Researcher: How does a binder grip a surface where acidic side chains lie beside exposed aromatic and oily patches? That is the problem at this site on a DUF177 domain-containing protein from Rubrobacter.

The target is: MRHMIQLRRPEAALGEPQEERVELEIGDFDLYGRHHEVRSATAEVSVTRLAQGVYLDLTVLCEIRTLCDRTLEPTVFEARFGDSEYVSRPNDPELYIRDWELDLQEYAERILPTEIPMQVFAPGTEPVGRDRDEDEIDPRWRGLRDIAAGF

The starting 70-residue minibinder is: NNFYYYYLRLRRLYNRLNRRMRYFLRYFARGGDERRLRRANRAFRSIRRILRLLMAIVQQLMSRYLRRRR

This is the structural model for those sequences.
């Protein structure tokens, strides 16, 4: 089932965010020599109608099952991604928008592979002594439910 | 092989770009400043497009490398 989001709803007041939470079904895929099962996918969409265009705020959180790169045993991790965009035209192929409708399913399916870590480790199997790159981990991006509050 | 290093660098830049883009676009959206929204969005989208392309290339190379090590 495809989920289309209308970006310029006639009932929307200018400047007022309209929020929607959507559960998506994303197919499995292969990447980095391992299979990825998408166990769940949840999107939070906020659309603010403006005079000429829309402000779009989109976050997707996926639960992915794949193989641990250290042990080769099954493990689960979360992939979190999204975009904040100003859309001024009814068609935007980079965002999969046609006639002011966002194809949320296509967006999530096309962007998710770019968000998969090259290496996945089960908890407690991470290489010892590796310094954590704190610039790449933002605690505010870990929780999908918190994003709906406008972080 | 430095695929992992390049991926980490690209991911860092991508995350930083998204944080900055979200901040500025929200700020201008609140004010209804569509002119600044359009300018900011165009600039950030161009950079994001390049970063996504580069990450996709590194992903494809890494997938080929790991497939050979089965």
């Amino acid at each position: 089932m495809r989920h289309m989001i209308q970006l310029r709803r006639p009932e929307a007041a200018l400047g007022e965010p309209q929020e929607e939470r959507v559960e998506l079904e994303i197919g499995d895929f292969d990447l980095y020599g391992r299979h990825h099962e998408v166990r769940s996918a949840t999107a939070e969409v906020s659309v603010t109608r403006l005079a000429q265009g829309v402000y779009l705020d989109l976050t997707v959180l996926c639960e992915i099952r794949t193989l641990c790169d250290r042990t080769l045993e099954p493990t689960v991790f979360e992939a979190r991604f999204g975009d904040s965009e100003y859309v001024s035209r009814p068609n935007d192929p980079e965002l999969y928008i046609r006639d002011w409708e966002l194809d949320l399913q296509e967006y999530a399916e096309r962007i998710l592979p770019t968000e998969i870590p090259m290496q996945v480790f089960a908890p407690g199997t991470e290489p010892v002594g590796r310094d954590r790159d704190e610039d790449e981990i933002d605690p505010r991006w870990r929780g999908l439910r918190d994003i709906a509050a406008g972080f | 092989n430095n695929f992992y290093y390049y991926y980490l660098r690209l991911r860092r830049l991508y995350n930083r770009l998204n944080r900055r883009m979200r901040y500025f676009l929200r700020y201008f959206a609140r004010g209804g400043d569509e002119r600044r929204l359009r300018r900011a969005n165009r600039a950030f989208r161009s950079i994001r497009r390049i970063l996504r392309l580069l990450m996709a290339i590194v992903q494809q190379l890494m997938s080929r490398y790991l497939r050979r090590r089965r």

Modeller: All structures and outcomes here are computed, not measured. The binder's two helices set arginines against the target's acids, including Asp57, Asp83, Glu85 and Glu115, while other side chains meet target Tyr32, Tyr55, Tyr86 and Met118. Each mutant carries swaps in the binder and is compared with the reference, the best design so far.

Researcher: Is this binder improved by Arg11→Asn + Arg38→Gln?

Modeller: It appears not; predicted binding worsens. Asn11 loses arginine's salt bridge to target Glu115 and hydrogen bond to the Thr114 backbone. Gln38 still rests against target Tyr86 but no longer bonds to Gln52, and the pose shifts. Both replacements are shorter and uncharged, so either could be responsible.

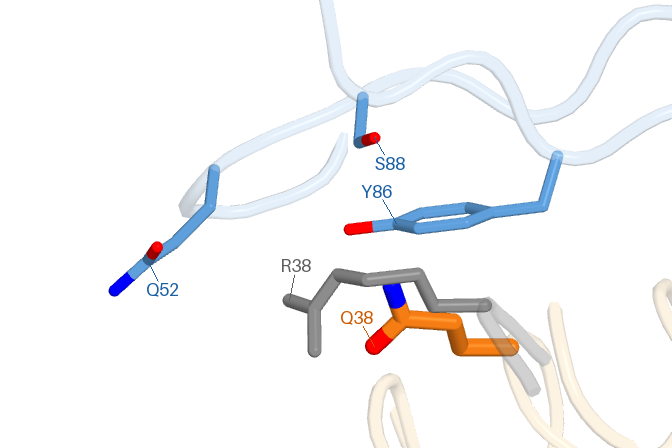
Arg38→Gln, with the old side chain gray, the new one orange, and target Gln52, Tyr86 and Ser88 blue. Here and below, any dashes link polar atoms that lie close in one sampled model; a bond that most other predictions lack is treated as absent in the text.

Researcher: Does the Arg52→Ala + Leu66→Phe mutant still hold onto the target as well as before?

Modeller: No, it is predicted to hold on less well. Alanine cannot replace Arg52's salt bridge to target Asp83. As the binder shifts, Phe66 gives up leucine's contact with target Tyr32 and only grazes Met118.

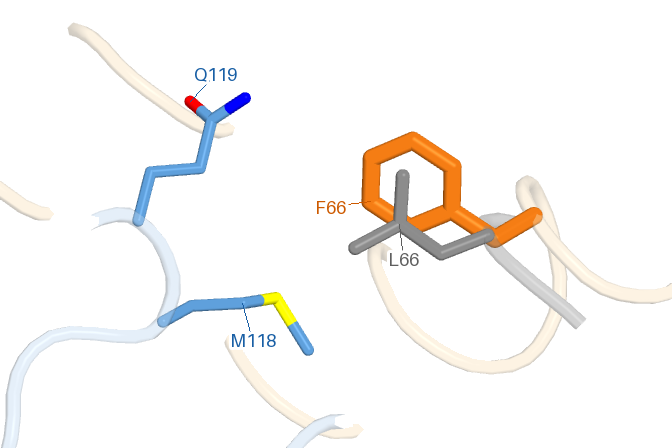
Leu66→Phe near target Met118 and Gln119, with the old binder laid onto the new pose.

Researcher: How would you sort Arg45→Glu + Arg48→Lys: stronger binder, weaker binder, or no change?

Modeller: Weaker binder, by prediction. Arg45's salt bridges to target Glu85, Asp92 and Glu94 vanish, and the pose moves. Lys48 keeps target Glu85 but trades Asp83 for the Ser84 backbone. Placing an acid among acids seems the likelier cause.

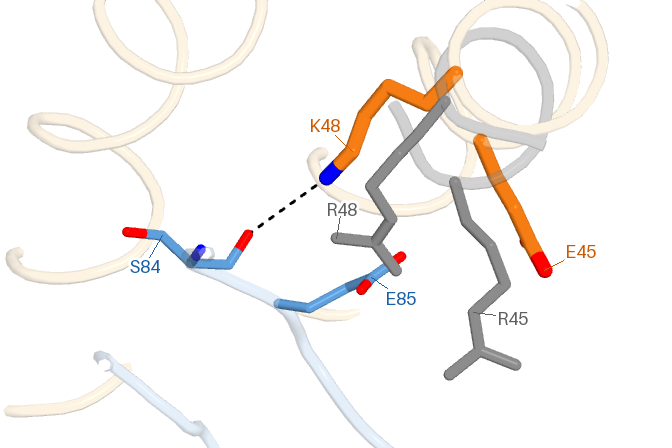
Arg45→Glu + Arg48→Lys near target Ser84 and Glu85, with the old binder laid onto the new pose.

Researcher: Is the Arg16→Ile + Leu66→Tyr mutant a weaker or stronger partner?

Modeller: Apparently neither, as modelled, so the reference stays. The pose shifts, binder position 16 loses its salt bridge to target Asp135, and position 66 leaves target Tyr32. Both contacts therefore look dispensable, which points toward Arg52 as the costly loss in the earlier pair.

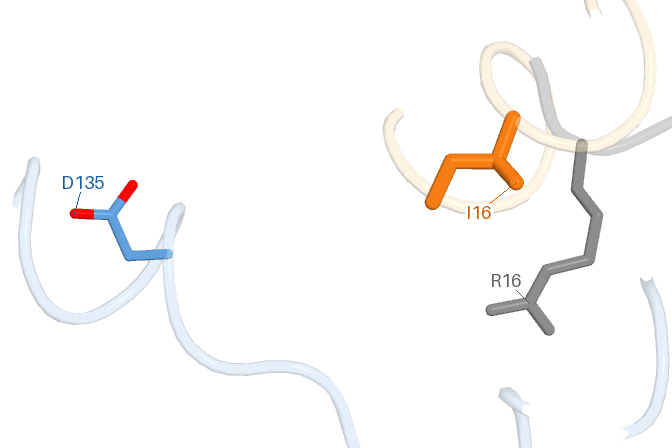
Arg16→Ile beside target Asp135.

Researcher: Explain what Arg26→Lys + Leu37→Ile does to binding.

Modeller: It impairs predicted binding. Lys26 still meets target Tyr55 and Asp57, and Ile37 still meets target Tyr86, so the local contacts do not explain it. Farther off, binder Asn41 loses its hydrogen bond to target Glu85, and binder Arg45 its bridge to target Glu94, which may contribute.

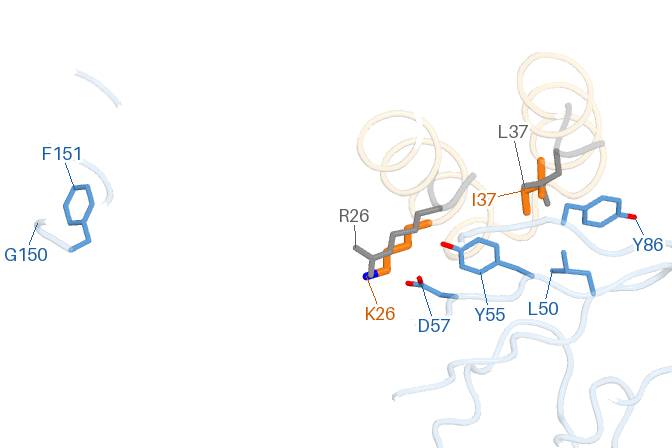
Arg26→Lys + Leu37→Ile with target Tyr55, Asp57 and Tyr86.

Researcher: Is the binder improved by Tyr14→Trp + Glu34→Gln?

Modeller: It appears not; computed binding worsens. Position 14 only brushes the target either way. Glu34, however, hydrogen-bonds to target Tyr86 and the loop backbone of Ala51, Gln52 and Gly53, and of those bonds glutamine keeps only Ala51's. A carboxylate accepts hydrogen bonds on both oxygens, which probably suits this loop better than an amide does.

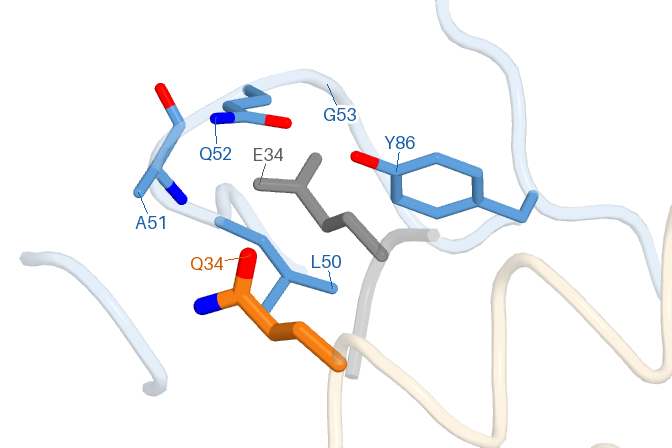
Glu34→Gln with target Ala51, Gln52, Gly53 and Tyr86.

Researcher: Does Arg16→Gln + Glu34→Arg hold on as well as the reference?

Modeller: No, it is predicted to hold on far less well. There is no reliable placement from which to read new contacts. Since losing Arg16 is tolerated in another mutant, I suspect Arg34, which offers a long, positive hydrogen-bond donor where the target loop takes an acceptor.

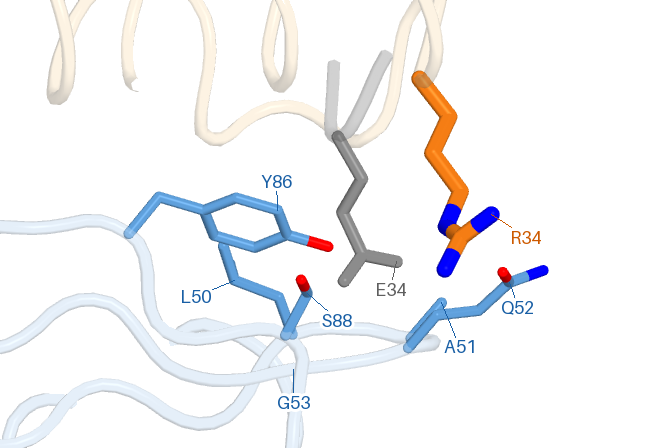
Glu34→Arg with target Leu50, Ala51, Gln52, Gly53 and Tyr86.

Researcher: Where does Tyr7→Asp + Leu37→Phe fall: stronger, weaker, or no change?

Modeller: Far weaker in the prediction, with the binder's position uncertain. In the reference, Tyr7 lies against target Met118 and bonds to the Ile116 backbone, while Leu37 meets target Tyr86. Aspartate may be unwelcome beside methionine, and phenylalanine may crowd its neighbours, but the effects cannot be separated.

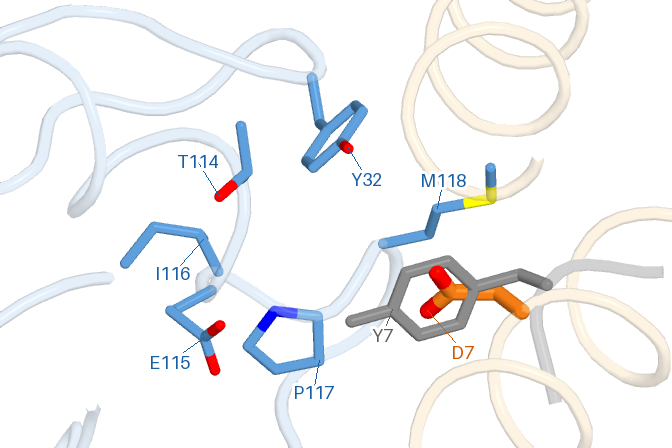
Tyr7→Asp with target Glu115, Ile116 and Met118.

Researcher: Is Tyr7→His + Arg22→Lys a weaker or stronger partner?

Modeller: Neither, the predictions suggest. His7 keeps contact with target Met118 but drops the Ile116 backbone bond. Lys22 preserves the salt bridge to target Asp57 and contact with Ser84, losing the Thr59 bond. Retaining a ring and a positive charge may be enough here.

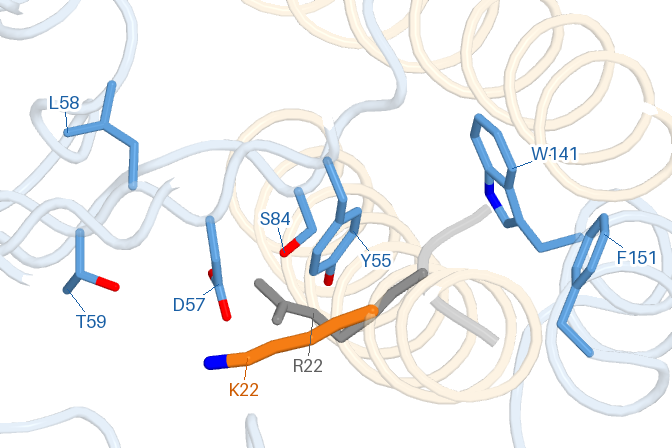
Arg22→Lys with target Asp57, Thr59 and Ser84.

Researcher: What does Arg45→Glu + Arg52→Tyr do to binding?

Modeller: It greatly impairs predicted binding, and no trustworthy arrangement emerges. The swaps remove arginines that pair with target Asp83, Glu85, Asp92 and Glu94. Both mutants carrying Glu45 fare worse, consistent with repulsion from this acidic patch, though neither isolates that swap.

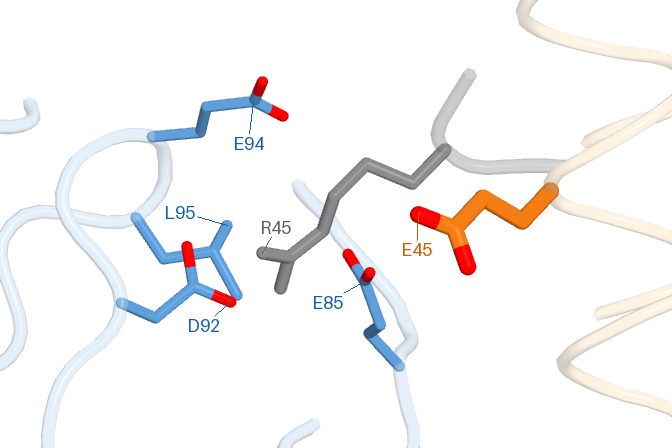
Arg45→Glu with target Glu85, Asp92, Glu94 and Leu95.

Researcher: Is the binder improved by Tyr7→His + Arg48→Lys?

Modeller: It appears so, by a large predicted margin, and this becomes the reference. His7 stays against target Met118 and bonds to the backbone of Thr114 instead of Ile116. Lys48 retains the bridges to target Asp83 and Glu85. Elsewhere, binder Tyr14 gains a hydrogen bond to target Asp83, and binder Asn18 one to the target's Ser84 backbone. Better seating along that strand may explain the gain. Neither swap earns sole credit, since each also occurs in a mutant that does not improve.

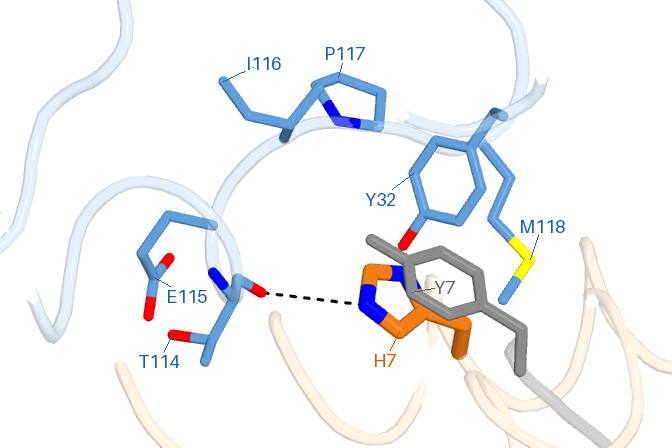
Tyr7→His with target Thr114, Ile116 and Met118.

Researcher: With Arg22→Lys + Leu37→Thr, does it still hold on as well?

Modeller: No, far less well by prediction, and its placement is unreliable. The reference's Arg22 engages target Asp57 and Ser84, and its Leu37 meets target Tyr86. Small, polar threonine may cover that ring poorly. Lys22 is tolerated in the earlier background, but could matter in this one.

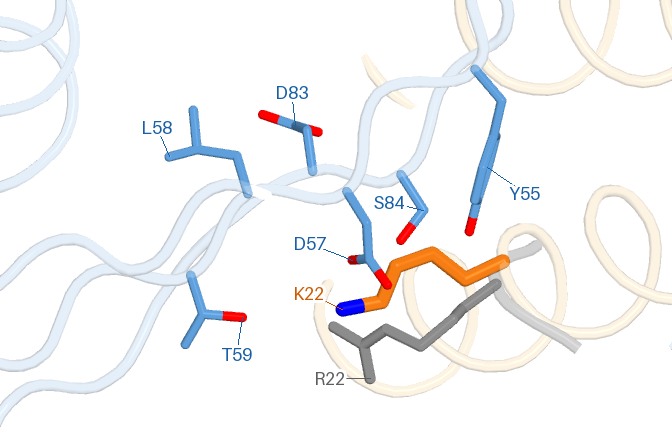
Arg22→Lys near target Asp57 and Ser84, with the mutant laid onto the earlier design's pose.

Researcher: Sort Phe3→Met + Leu37→Tyr: stronger, weaker, or no change?

Modeller: Much weaker, as computed. Position 3 only skims target Met118 before and after. Tyr37 lies against target Leu50 instead of Tyr86, and binder Ala29 parts from target Tyr55. Losing these aromatic contacts may be the cost.

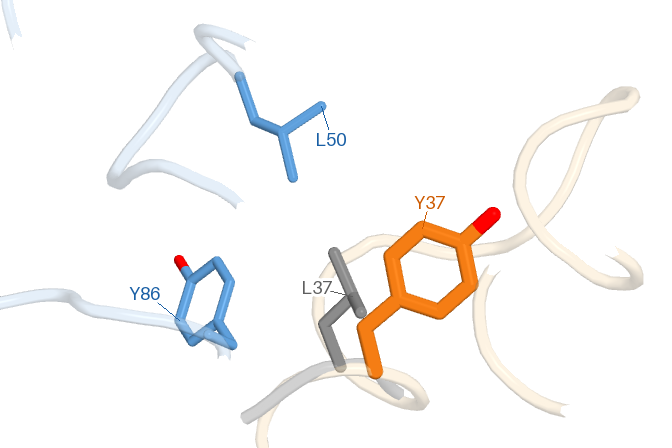
Leu37→Tyr with target Leu50 and Tyr86.

Researcher: Does Leu13→Phe + Leu37→Tyr make a weaker or stronger partner?

Modeller: Apparently neither; predicted binding is about the same. Phe13 loses leucine's contact with target Leu144, while Tyr37 now reaches target Tyr86 as well as Leu50 and Tyr55. Tyrosine can thus be accommodated here, perhaps depending on how it settles.

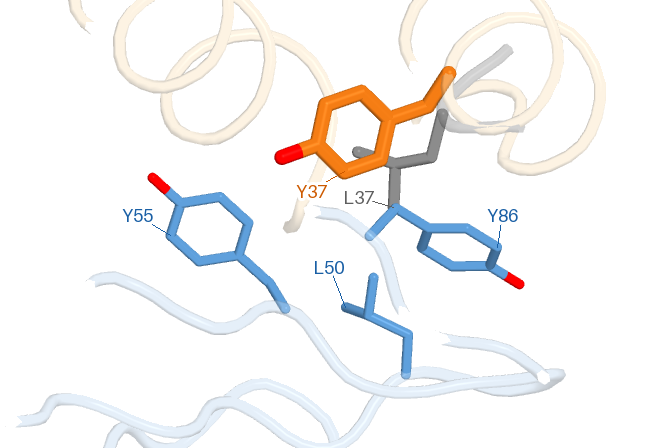
Leu37→Tyr with target Leu50, Tyr55 and Tyr86.

Researcher: Explain the effect of Arg22→Tyr + Leu66→Ile.

Modeller: It sharply impairs modelled binding. Ile66 keeps contact with target Tyr32. Tyr22 touches target Asp57 and makes a backbone hydrogen bond with Tyr55, but cannot form arginine's salt bridge. Binder Arg26 loses its bridge to the same aspartate, so leaving that acid unpaired is a plausible cause.

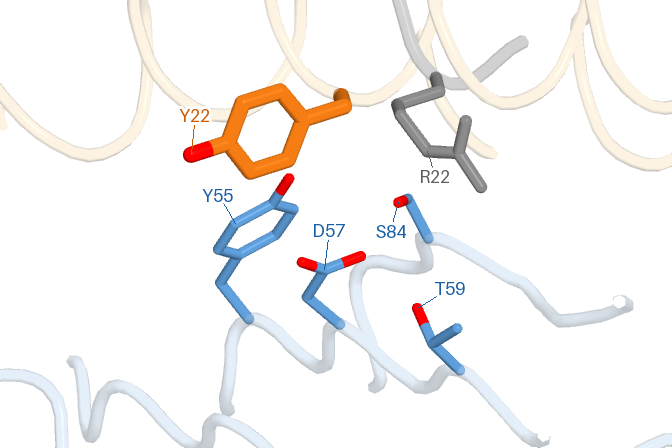
Arg22→Tyr with target Tyr55, Asp57 and Ser84.

Researcher: Does Asn18→Lys + Leu66→Ala improve the binder?

Modeller: It appears not; predicted binding hardly changes. Lys18 keeps a bond to the target's Gly82 backbone and exchanges contacts with Asp83 and Ser84 for a salt bridge to Glu115. Ala66 leaves target Tyr32. The pose shifts, and gains and losses may roughly cancel.

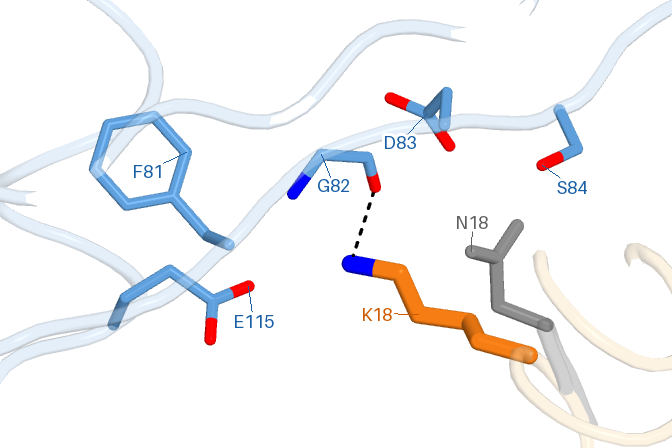
Asn18→Lys with target Gly82, Asp83, Ser84 and Glu115.

Researcher: Does Leu10→Tyr + Leu13→Val hold on as well as the reference?

Modeller: Yes, about as well, by prediction. The leucines touch target Trp141 and Leu144 respectively, and neither replacement finds a lasting contact. Binder Val58 regains target Met118, which may compensate, or those leucine contacts may simply contribute little.

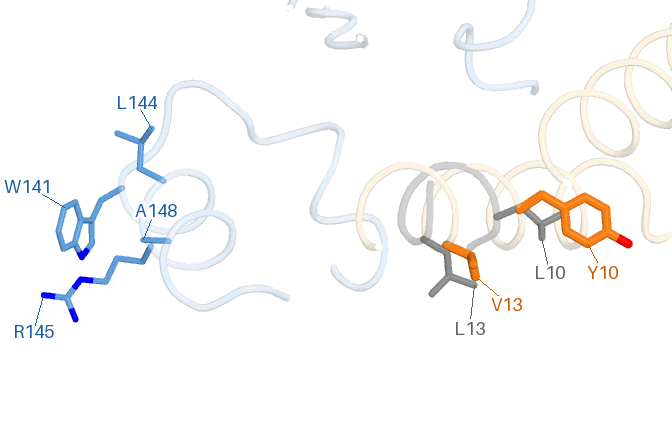
Leu10→Tyr + Leu13→Val with target Trp141 and Leu144.

Researcher: Which is Phe24→Ile + Leu25→Phe: stronger, weaker, or no change?

Modeller: Stronger in the prediction, and it becomes the reference. Leu25 touches target Tyr55 and Glu85, whereas Phe25 spreads across target Thr48, Leu50 and Tyr55. Ile24 gives up contact with target Phe151, and binder Arg26 loses target Tyr55 and Asp57. The broader ring at position 25 plausibly outweighs these losses, although the swaps are not tested separately.

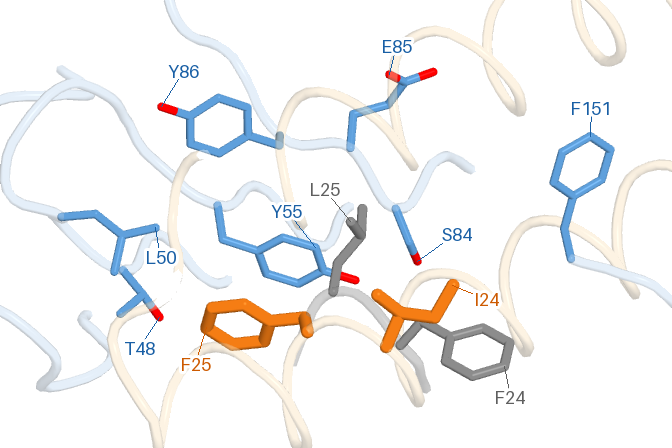
Phe24→Ile + Leu25→Phe with target Thr48, Leu50, Tyr55 and Phe151.

Researcher: Which design is best overall?

Modeller: The one carrying Tyr7→His + Phe24→Ile + Leu25→Phe + Arg48→Lys, predicted to bind far better than the start, with a confidently modelled interface.

Its sequence is: NNFYYYHLRLRRLYNRLNRRMRYIFRYFARGGDERRLRRANRAFRSIKRILRLLMAIVQQLMSRYLRRRR

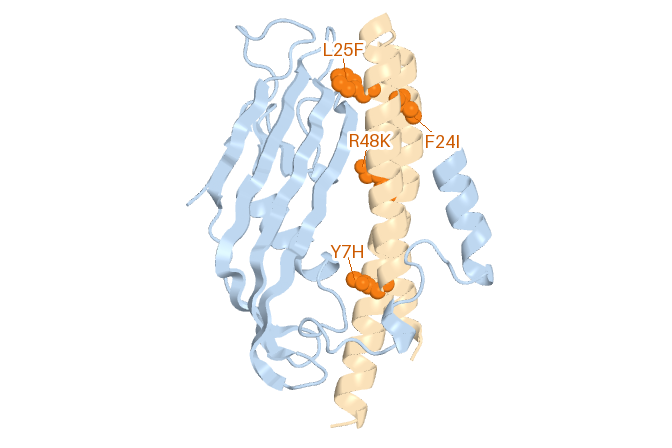
The final complex, with the target pale blue, the binder pale orange, and side chains that differ from the start as orange spheres.

Researcher: What does this target want from a binder?

Modeller: The predictions favor positive side chains facing its acids: binder Arg22 at target Asp57, and binder Arg45, Lys48 and Arg52 along the target patch of Asp83, Glu85 and Asp92. Binder Arg11 may help likewise at target Glu115. The exception is binder position 34, where glutamate suits the backbone of the target's Ala51 to Gly53 loop.

For packing, they favor binder Phe25 over target Leu50 and Tyr55, binder Leu37 against target Tyr86, and a hydrogen-bonding ring such as binder His7 beside target Met118. Binder positions 10, 13, 16 and 66 look more forgiving.

Because the swaps come in pairs, these assignments remain inferences. They argue against acids at binder positions 7 and 45, removing the charge at 22 or 52, and replacing Glu34. Position 37 also calls for care, since most mutants that change it are predicted to bind less well.